Shaping an antibody Fv against the enamine deaminase RidA

An aspartate on a surface loop is the most distinctive residue of this site on RidA, an enamine deaminase from Paenibacillaceae, and several side chains of the starting antibody Fv gather around it. All structures and binding outcomes described here come from computation, and none has been measured.

The target sequence is: MKEYIKSGLPLAYSDAVIIDKTIFVAGQGPDNLDVAFEDQIGQTIKNLEKVLLKVEASLKDVVKVTVILNYEKITPQMLEEVYKDYFTEPYPARTVFNSDIGFNIQIDAIAVKS

The starting Fv is: VH: QVQLQESGPGLVKPSETLSLTCTVSGGSVTYNSAEAGWIRQPPGKGLEWIGSIDYSGSTDYNPSLKSRVTISVDTSKNQFSLKMNSMTAADTAVYYCARSQGPGNPRAAYLYKNAFAYWGQGTLVTVSS VL: QSALTQPPSVSGAPGQRVAISCTGSSANIGDDYVVHWYQQLPRTAPKLLIYGYDKRPSGVPDRFSGSQSGTSASLVITGLQPEDEADYFCQSYDDSLGRIVFGTGTKVTVL

The two are predicted to dock like this:
């Protein structure tokens, strides 16, 4: 059983796709590149959380994240310092890599409902 | 804090070229999906968009002004500029530089499209002999 | 002939509700467009007040709200305050004119 959660805008992607208990969340980014890099990380994680709430899930249900950073702007150390305020044990599996994506950070996630 | 400041002459003779510069501090003059623009306001009147320039250097001009307007960006100085040829008394106005918010995701880019989140204080340009 | 038409003025007493219309066309208001609103206090630069029809930037009080219906947009101020006395402009992109357009402007007077 597949369920597609619309973005609510005329954009060619779903905010999330649900297959049974598994939730695939589209890549999220900060709203504003003119704020401090730490705030951009926080905005990105909050946007991920907002999508999860639409499907009655939370950051606690996340089992895998992929984080894309522009390392010239946001280092893995800066990510870690903010990320730990939002994710608690048991931590999801995490991949982080560097790419010039035209903005500073993107996070997608896979969550599983209990 | 992103701040914008216009600089240039306040008085221009008829038929001469207006040249204004906008200096951006506390942020970049452009980046992906952010646009820099010029808007003017004749005394006691409404706002008129002159034109914009994006991160790629692509310009978009008000068609009624396009033949005499050039907007450019100098990323090394974090500045963008307006040149307007053949000035007349009808061009007397307060000239504002402005920049859109730099969005970091497609949703923000769509919702903020053409929105000017940051404005200079404005500079009065009078066209008089 | 302006592409986005607003009433020249509206007024209200403190605490009241005022609404400002922005009337456009299928070339500038609807599902494929976004409308922004600016507040311009006397002798100052415009300030972005509402973006994307109904979203508030950080720092804008929730007594300011926006909406869209058909080819019109609306800005509503509830709980009107003396500091809300200003000019208000809507803004969109017009596909037929090929340019960014600002509305004709509305002066809000607080009685």

Binder residues are marked VH or VL and numbered sequentially along each chain, not by an antibody scheme; unmarked residues belong to the target. The aspartate, Asp34, ends a loop stretch beginning at Gly29, which CDR-H3 follows closely. CDR-H3 also reaches a second patch at Ser7, Leu9 and Pro10. Each trial edits the parent, meaning the best design so far.

In silico, the first trial, VH glutamine 101 to leucine, should sharply lower affinity. In the parent, this CDR-H3 glutamine hydrogen bonds to the backbone of Asp31 and lies against Asn32. Leucine cannot make that bond and brings hydrocarbon to a polar surface, which may explain why the variant has no reliable modelled placement.

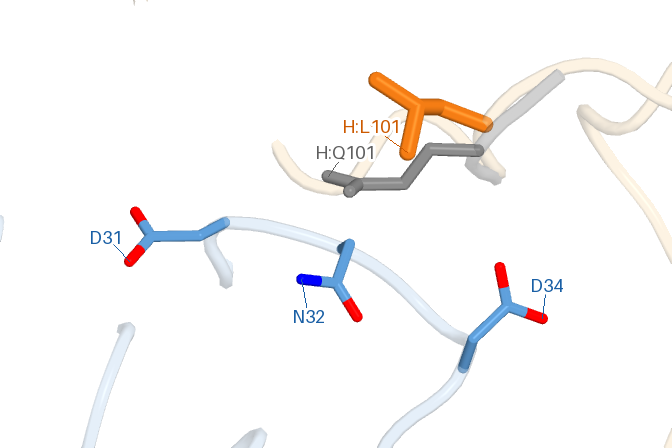
VH glutamine 101 to leucine near Asp31, Asn32 and Asp34, with the old side chain gray, the new one orange and target residues blue. These views use one predicted model apiece and draw its polar contacts as dashes; the text counts only contacts that most of the models share.

The second trial, VH tyrosine 31 to leucine with VH glycine 104 to arginine, is predicted to bind far worse than the parent. VH Tyr31, in CDR-H1, rests on Leu33 and Asp34 and hydrogen bonds to the latter, while VH Gly104 forms a backbone hydrogen bond with Pro30. No convincing complex emerges. Either the missing hydroxyl or the added bulk could be responsible.

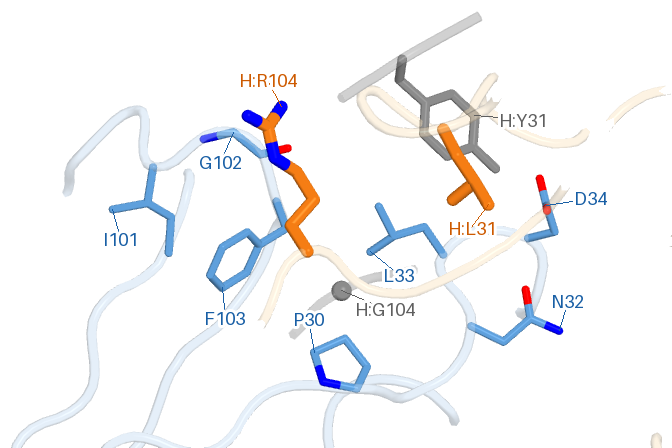
VH tyrosine 31 to leucine and glycine 104 to arginine, overlaid on the parent's pose near Pro30, Leu33 and Asp34.

The VH tyrosine 110 to phenylalanine variant is predicted to bind about as well as the parent. Both rings pack against Leu9 and Pro10, so the hydroxyl seems dispensable on this nonpolar patch. VH Pro106 gains contact with Tyr13, but the parent stays.

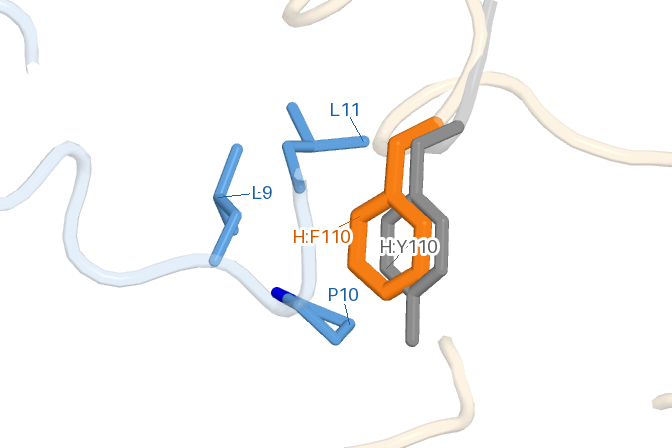
VH tyrosine 110 to phenylalanine beside Leu9, Pro10 and Leu11.

If VH arginine 99 is changed to glutamine, binding is expected to weaken greatly. The arginine, at the base of CDR-H3, forms a salt bridge with Asp34. Glutamine is shorter and neutral, and the variant cannot be placed with confidence, suggesting that the charge pair anchors the loop.

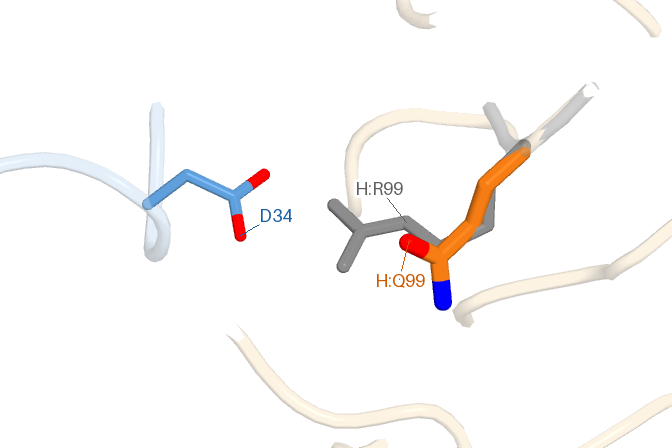
VH arginine 99 to glutamine, overlaid on the parent's pose at Asp34.

In silico, VH glycine 104 to tryptophan should reduce affinity severely. The glycine's backbone bond to Pro30 gives way to an uncertain binding mode. This edit stands alone, so the position itself is sensitive, probably because so close an approach leaves no room for a large side chain.

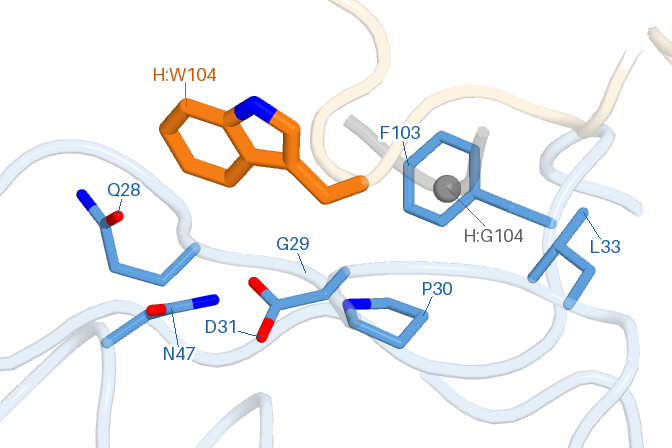
VH glycine 104 to tryptophan among Gly29, Pro30, Leu33, Asn47 and Phe103.

Against the parent, VH glycine 104 to proline with VH proline 106 to isoleucine binds much worse in the model. No dependable structure results. Proline lacks an amide hydrogen and restricts the backbone, which could disrupt the bond to Pro30. VH Pro106 only grazes Leu11 and Tyr13 but may shape the loop, so neither edit can be singled out.

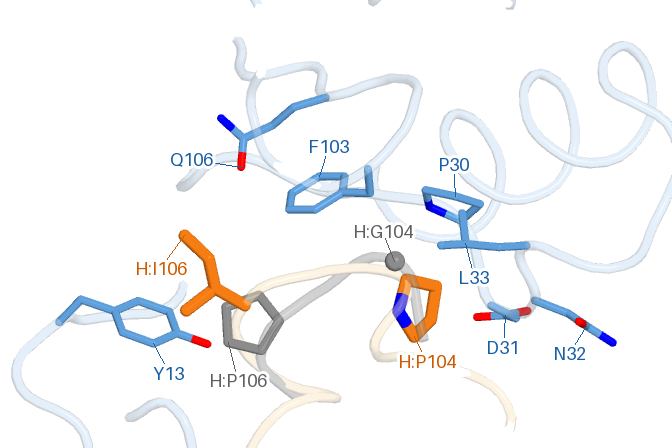
VH glycine 104 to proline and proline 106 to isoleucine near Tyr13, Pro30 and Phe103.

The VH tyrosine 112 to leucine variant is predicted to be a stronger binder than the parent. Neither side chain at this CDR-H3 position keeps steady contact with the target, although VH Asn105 gains a backbone hydrogen bond with Pro30. The effect may be indirect, through the way the loop settles. This variant becomes the parent.

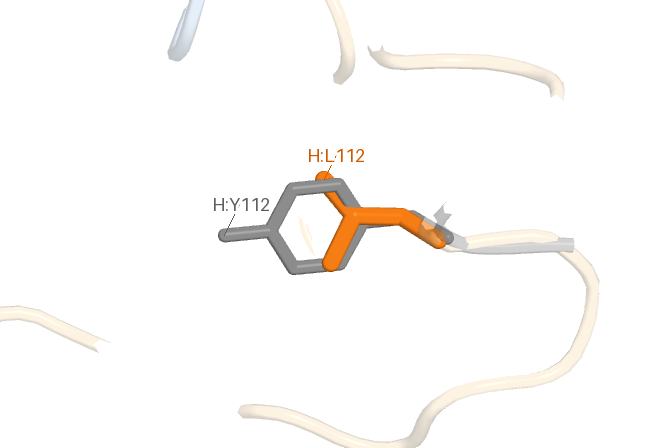
VH tyrosine 112 to leucine, with no target residue close enough to draw.

If VH glycine 102 to alanine and VH tyrosine 110 to phenylalanine are introduced together, binding is expected to improve. The alanine keeps glycine's backbone hydrogen bonds to Leu33 and Asp34 and adds packing against Leu33, while the phenylalanine stays on Leu9 and Pro10. VH Pro106 now meets Phe103. The gain comes despite lost hydrogen bonds from VH Tyr31 to Asp34, VH Gln101 to Asp31, and the VH Asn105 backbone to Pro30. Since phenylalanine alone was neutral in an earlier parent, alanine's methyl group is the likelier cause. Both edits are carried forward.

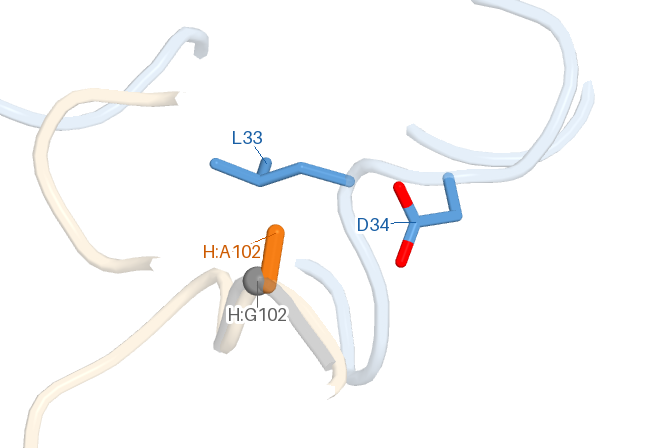
VH glycine 102 to alanine beside Leu33 and Asp34.

In silico, VH arginine 99 to tryptophan with VH asparagine 105 to phenylalanine should lower affinity greatly. The pair removes the salt bridge to Asp34 and the asparagine's hydrogen bonds to the backbone of Gly29 and Pro30, and no credible complex remains. Losing the arginine was already damaging alone, so the asparagine's share is unknown.

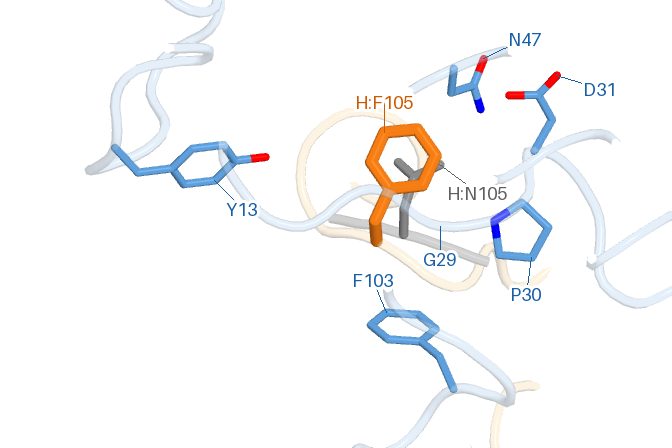
VH asparagine 105 to phenylalanine, overlaid on the parent's pose near Gly29, Pro30 and Asp31.

Compared with the parent, VH phenylalanine 110 to tryptophan with VL aspartate 31 to lysine is computed to bind about equally well. The larger ring still covers Leu9 and Pro10, and the CDR-L1 residue only brushes Pro10 with either charge. VH Ala108 gains contact with the target's Asp31, but neither edit is kept.

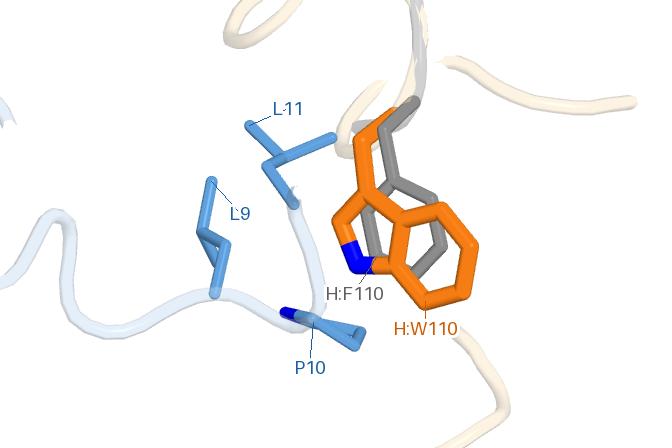
VH phenylalanine 110 to tryptophan against Leu9, Pro10 and Leu11.

The VH proline 103 to alanine variant is probably a stronger binder than the parent, by prediction. Proline lightly touches Asp31, Leu33 and Phe103; alanine does likewise and also skims Pro30. The larger changes lie nearby: VH Gln101 and VH Asn105 hydrogen bond to Asp31 again and VH Ala108 packs against it, while VH Pro106 leaves Phe103 and VH Leu111 leaves Leu9. Removing the ring may free the loop to fit around Asp31. This variant becomes the parent.

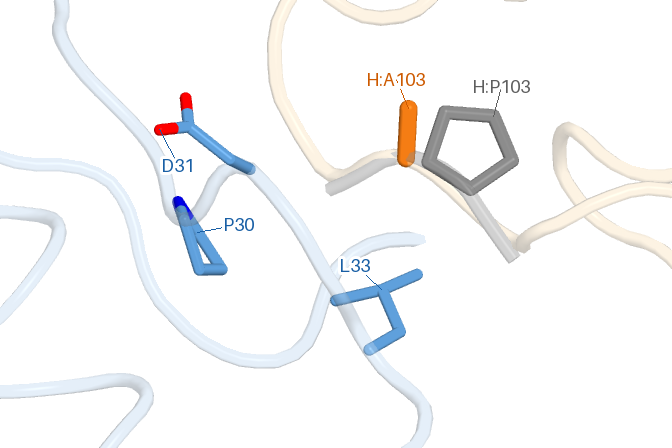
VH proline 103 to alanine near Pro30, Asp31 and Leu33.

If VH threonine 30 to leucine and VL aspartate 32 to glutamate are introduced, predicted binding stays about the same. The CDR-H1 position makes no lasting target contact with either residue, and both acids in CDR-L1 merely skirt Pro10. The parent is retained.

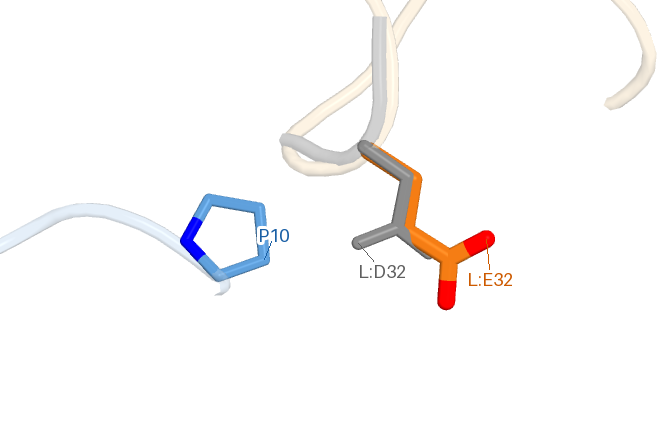
VL aspartate 32 to glutamate near Pro10.

In silico, VH glutamine 101 to tyrosine should lower affinity. The hydrogen bond to the Asp31 backbone and the packing on Asn32 give way to glancing contact with Asn32 and Asp34. Together with the leucine result, this suggests that the position needs a polar group at glutamine's reach.

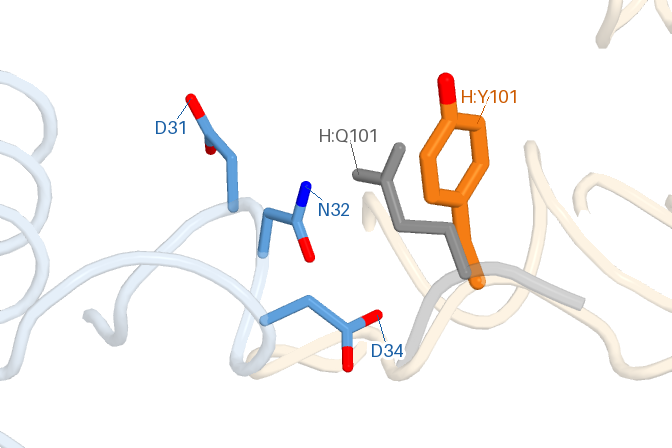
VH glutamine 101 to tyrosine near Asp31, Asn32 and Asp34.

Relative to the parent, VH serine 33 to methionine with VH glycine 104 to arginine is predicted to bind far worse. The CDR-H1 serine sits at the fringe of Leu33 and Phe103, and the glycine bonds to Pro30. The variant has no trustworthy placement. Crowding at VH 104 would fit the earlier trials, though methionine may contribute.

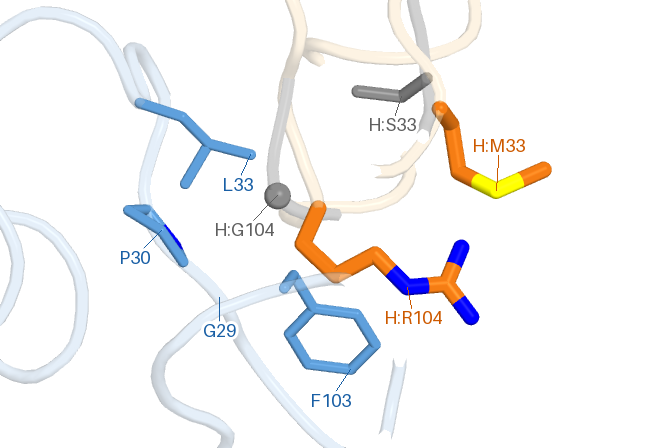
VH serine 33 to methionine and glycine 104 to arginine near Gly29, Pro30, Leu33 and Phe103.

The VL arginine 99 to glycine variant is modelled as about the parent's equal in binding. This CDR-L3 position has no steady target contact before or after, which presumably makes its charge expendable. The edit is not kept.

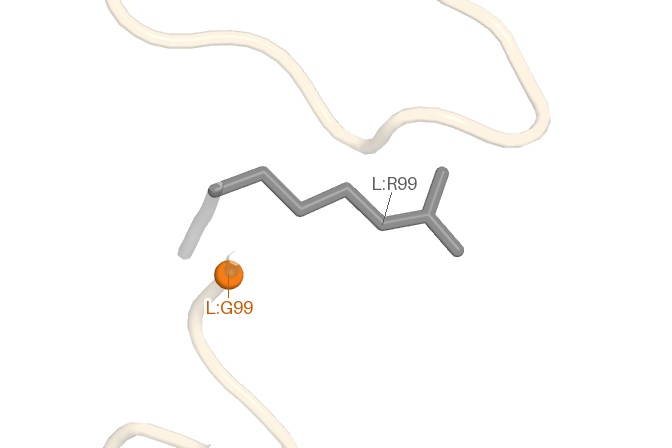
VL arginine 99 to glycine, with no target residue within drawing range.

If VH alanine 117 is changed to serine, binding is expected to change little. Although it neighbours VH Tyr118, which bonds to Asp34, neither residue at this position engages the target consistently. The parent again stands.

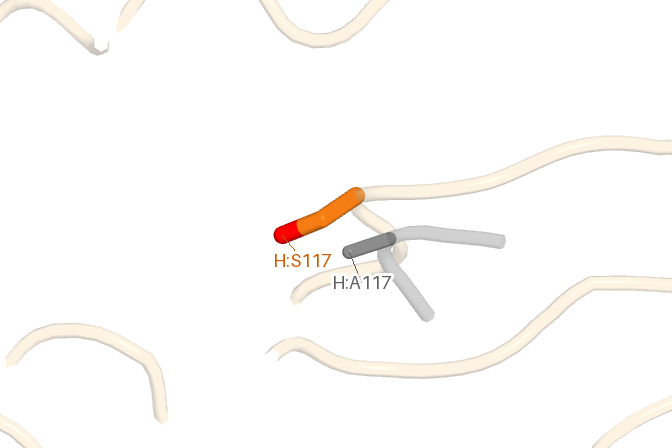
VH alanine 117 to serine, with no target residue near enough to show.

The best design overall carries four VH edits, all in CDR-H3: glycine 102 to alanine, proline 103 to alanine, tyrosine 110 to phenylalanine and tyrosine 112 to leucine. It is predicted to bind far better than the starting Fv, although confidence in its modelled interface is only moderate.

Its sequence is: VH: QVQLQESGPGLVKPSETLSLTCTVSGGSVTYNSAEAGWIRQPPGKGLEWIGSIDYSGSTDYNPSLKSRVTISVDTSKNQFSLKMNSMTAADTAVYYCARSQAAGNPRAAFLLKNAFAYWGQGTLVTVSS VL: QSALTQPPSVSGAPGQRVAISCTGSSANIGDDYVVHWYQQLPRTAPKLLIYGYDKRPSGVPDRFSGSQSGTSASLVITGLQPEDEADYFCQSYDDSLGRIVFGTGTKVTVL

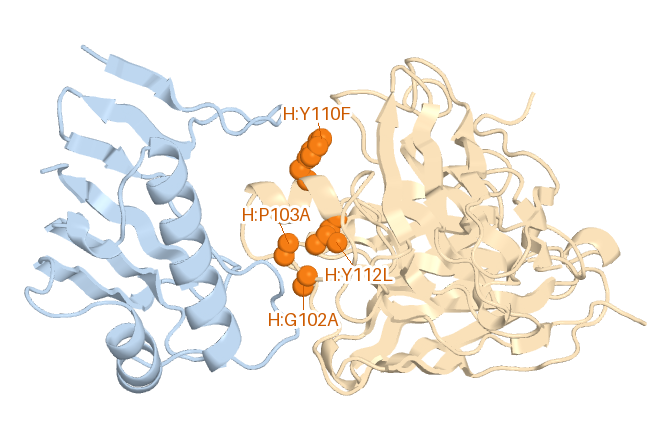
The final complex, with the target pale blue, the binder pale orange and side chains that differ from the start as orange spheres.

The predictions favor a CDR-H3 that follows the target's loop from Gly29 to Asp34 closely. Asp34 wants a positive partner, VH Arg99, with VH Tyr118 and VH Val2 alongside. The loop's exposed backbone suits the amides of VH Gln101 and VH Asn105, although the asparagine is never tested alone. Between them, small residues are favored: alanine at VH 102 against Leu33, alanine at VH 103, and glycine at VH 104 against Pro30. On the second patch, VH Arg107 bonds to the Ser7 backbone, and each aromatic ring tried at VH 110 covers Leu9 and Pro10. Leucine is preferred to tyrosine at VH 112, apparently for indirect reasons, while the VL edits tried make little difference. The changes to avoid are removing the charge at VH 99, exchanging the amide at VH 101 for leucine or tyrosine, and replacing the glycine at VH 104, especially with a large side chain.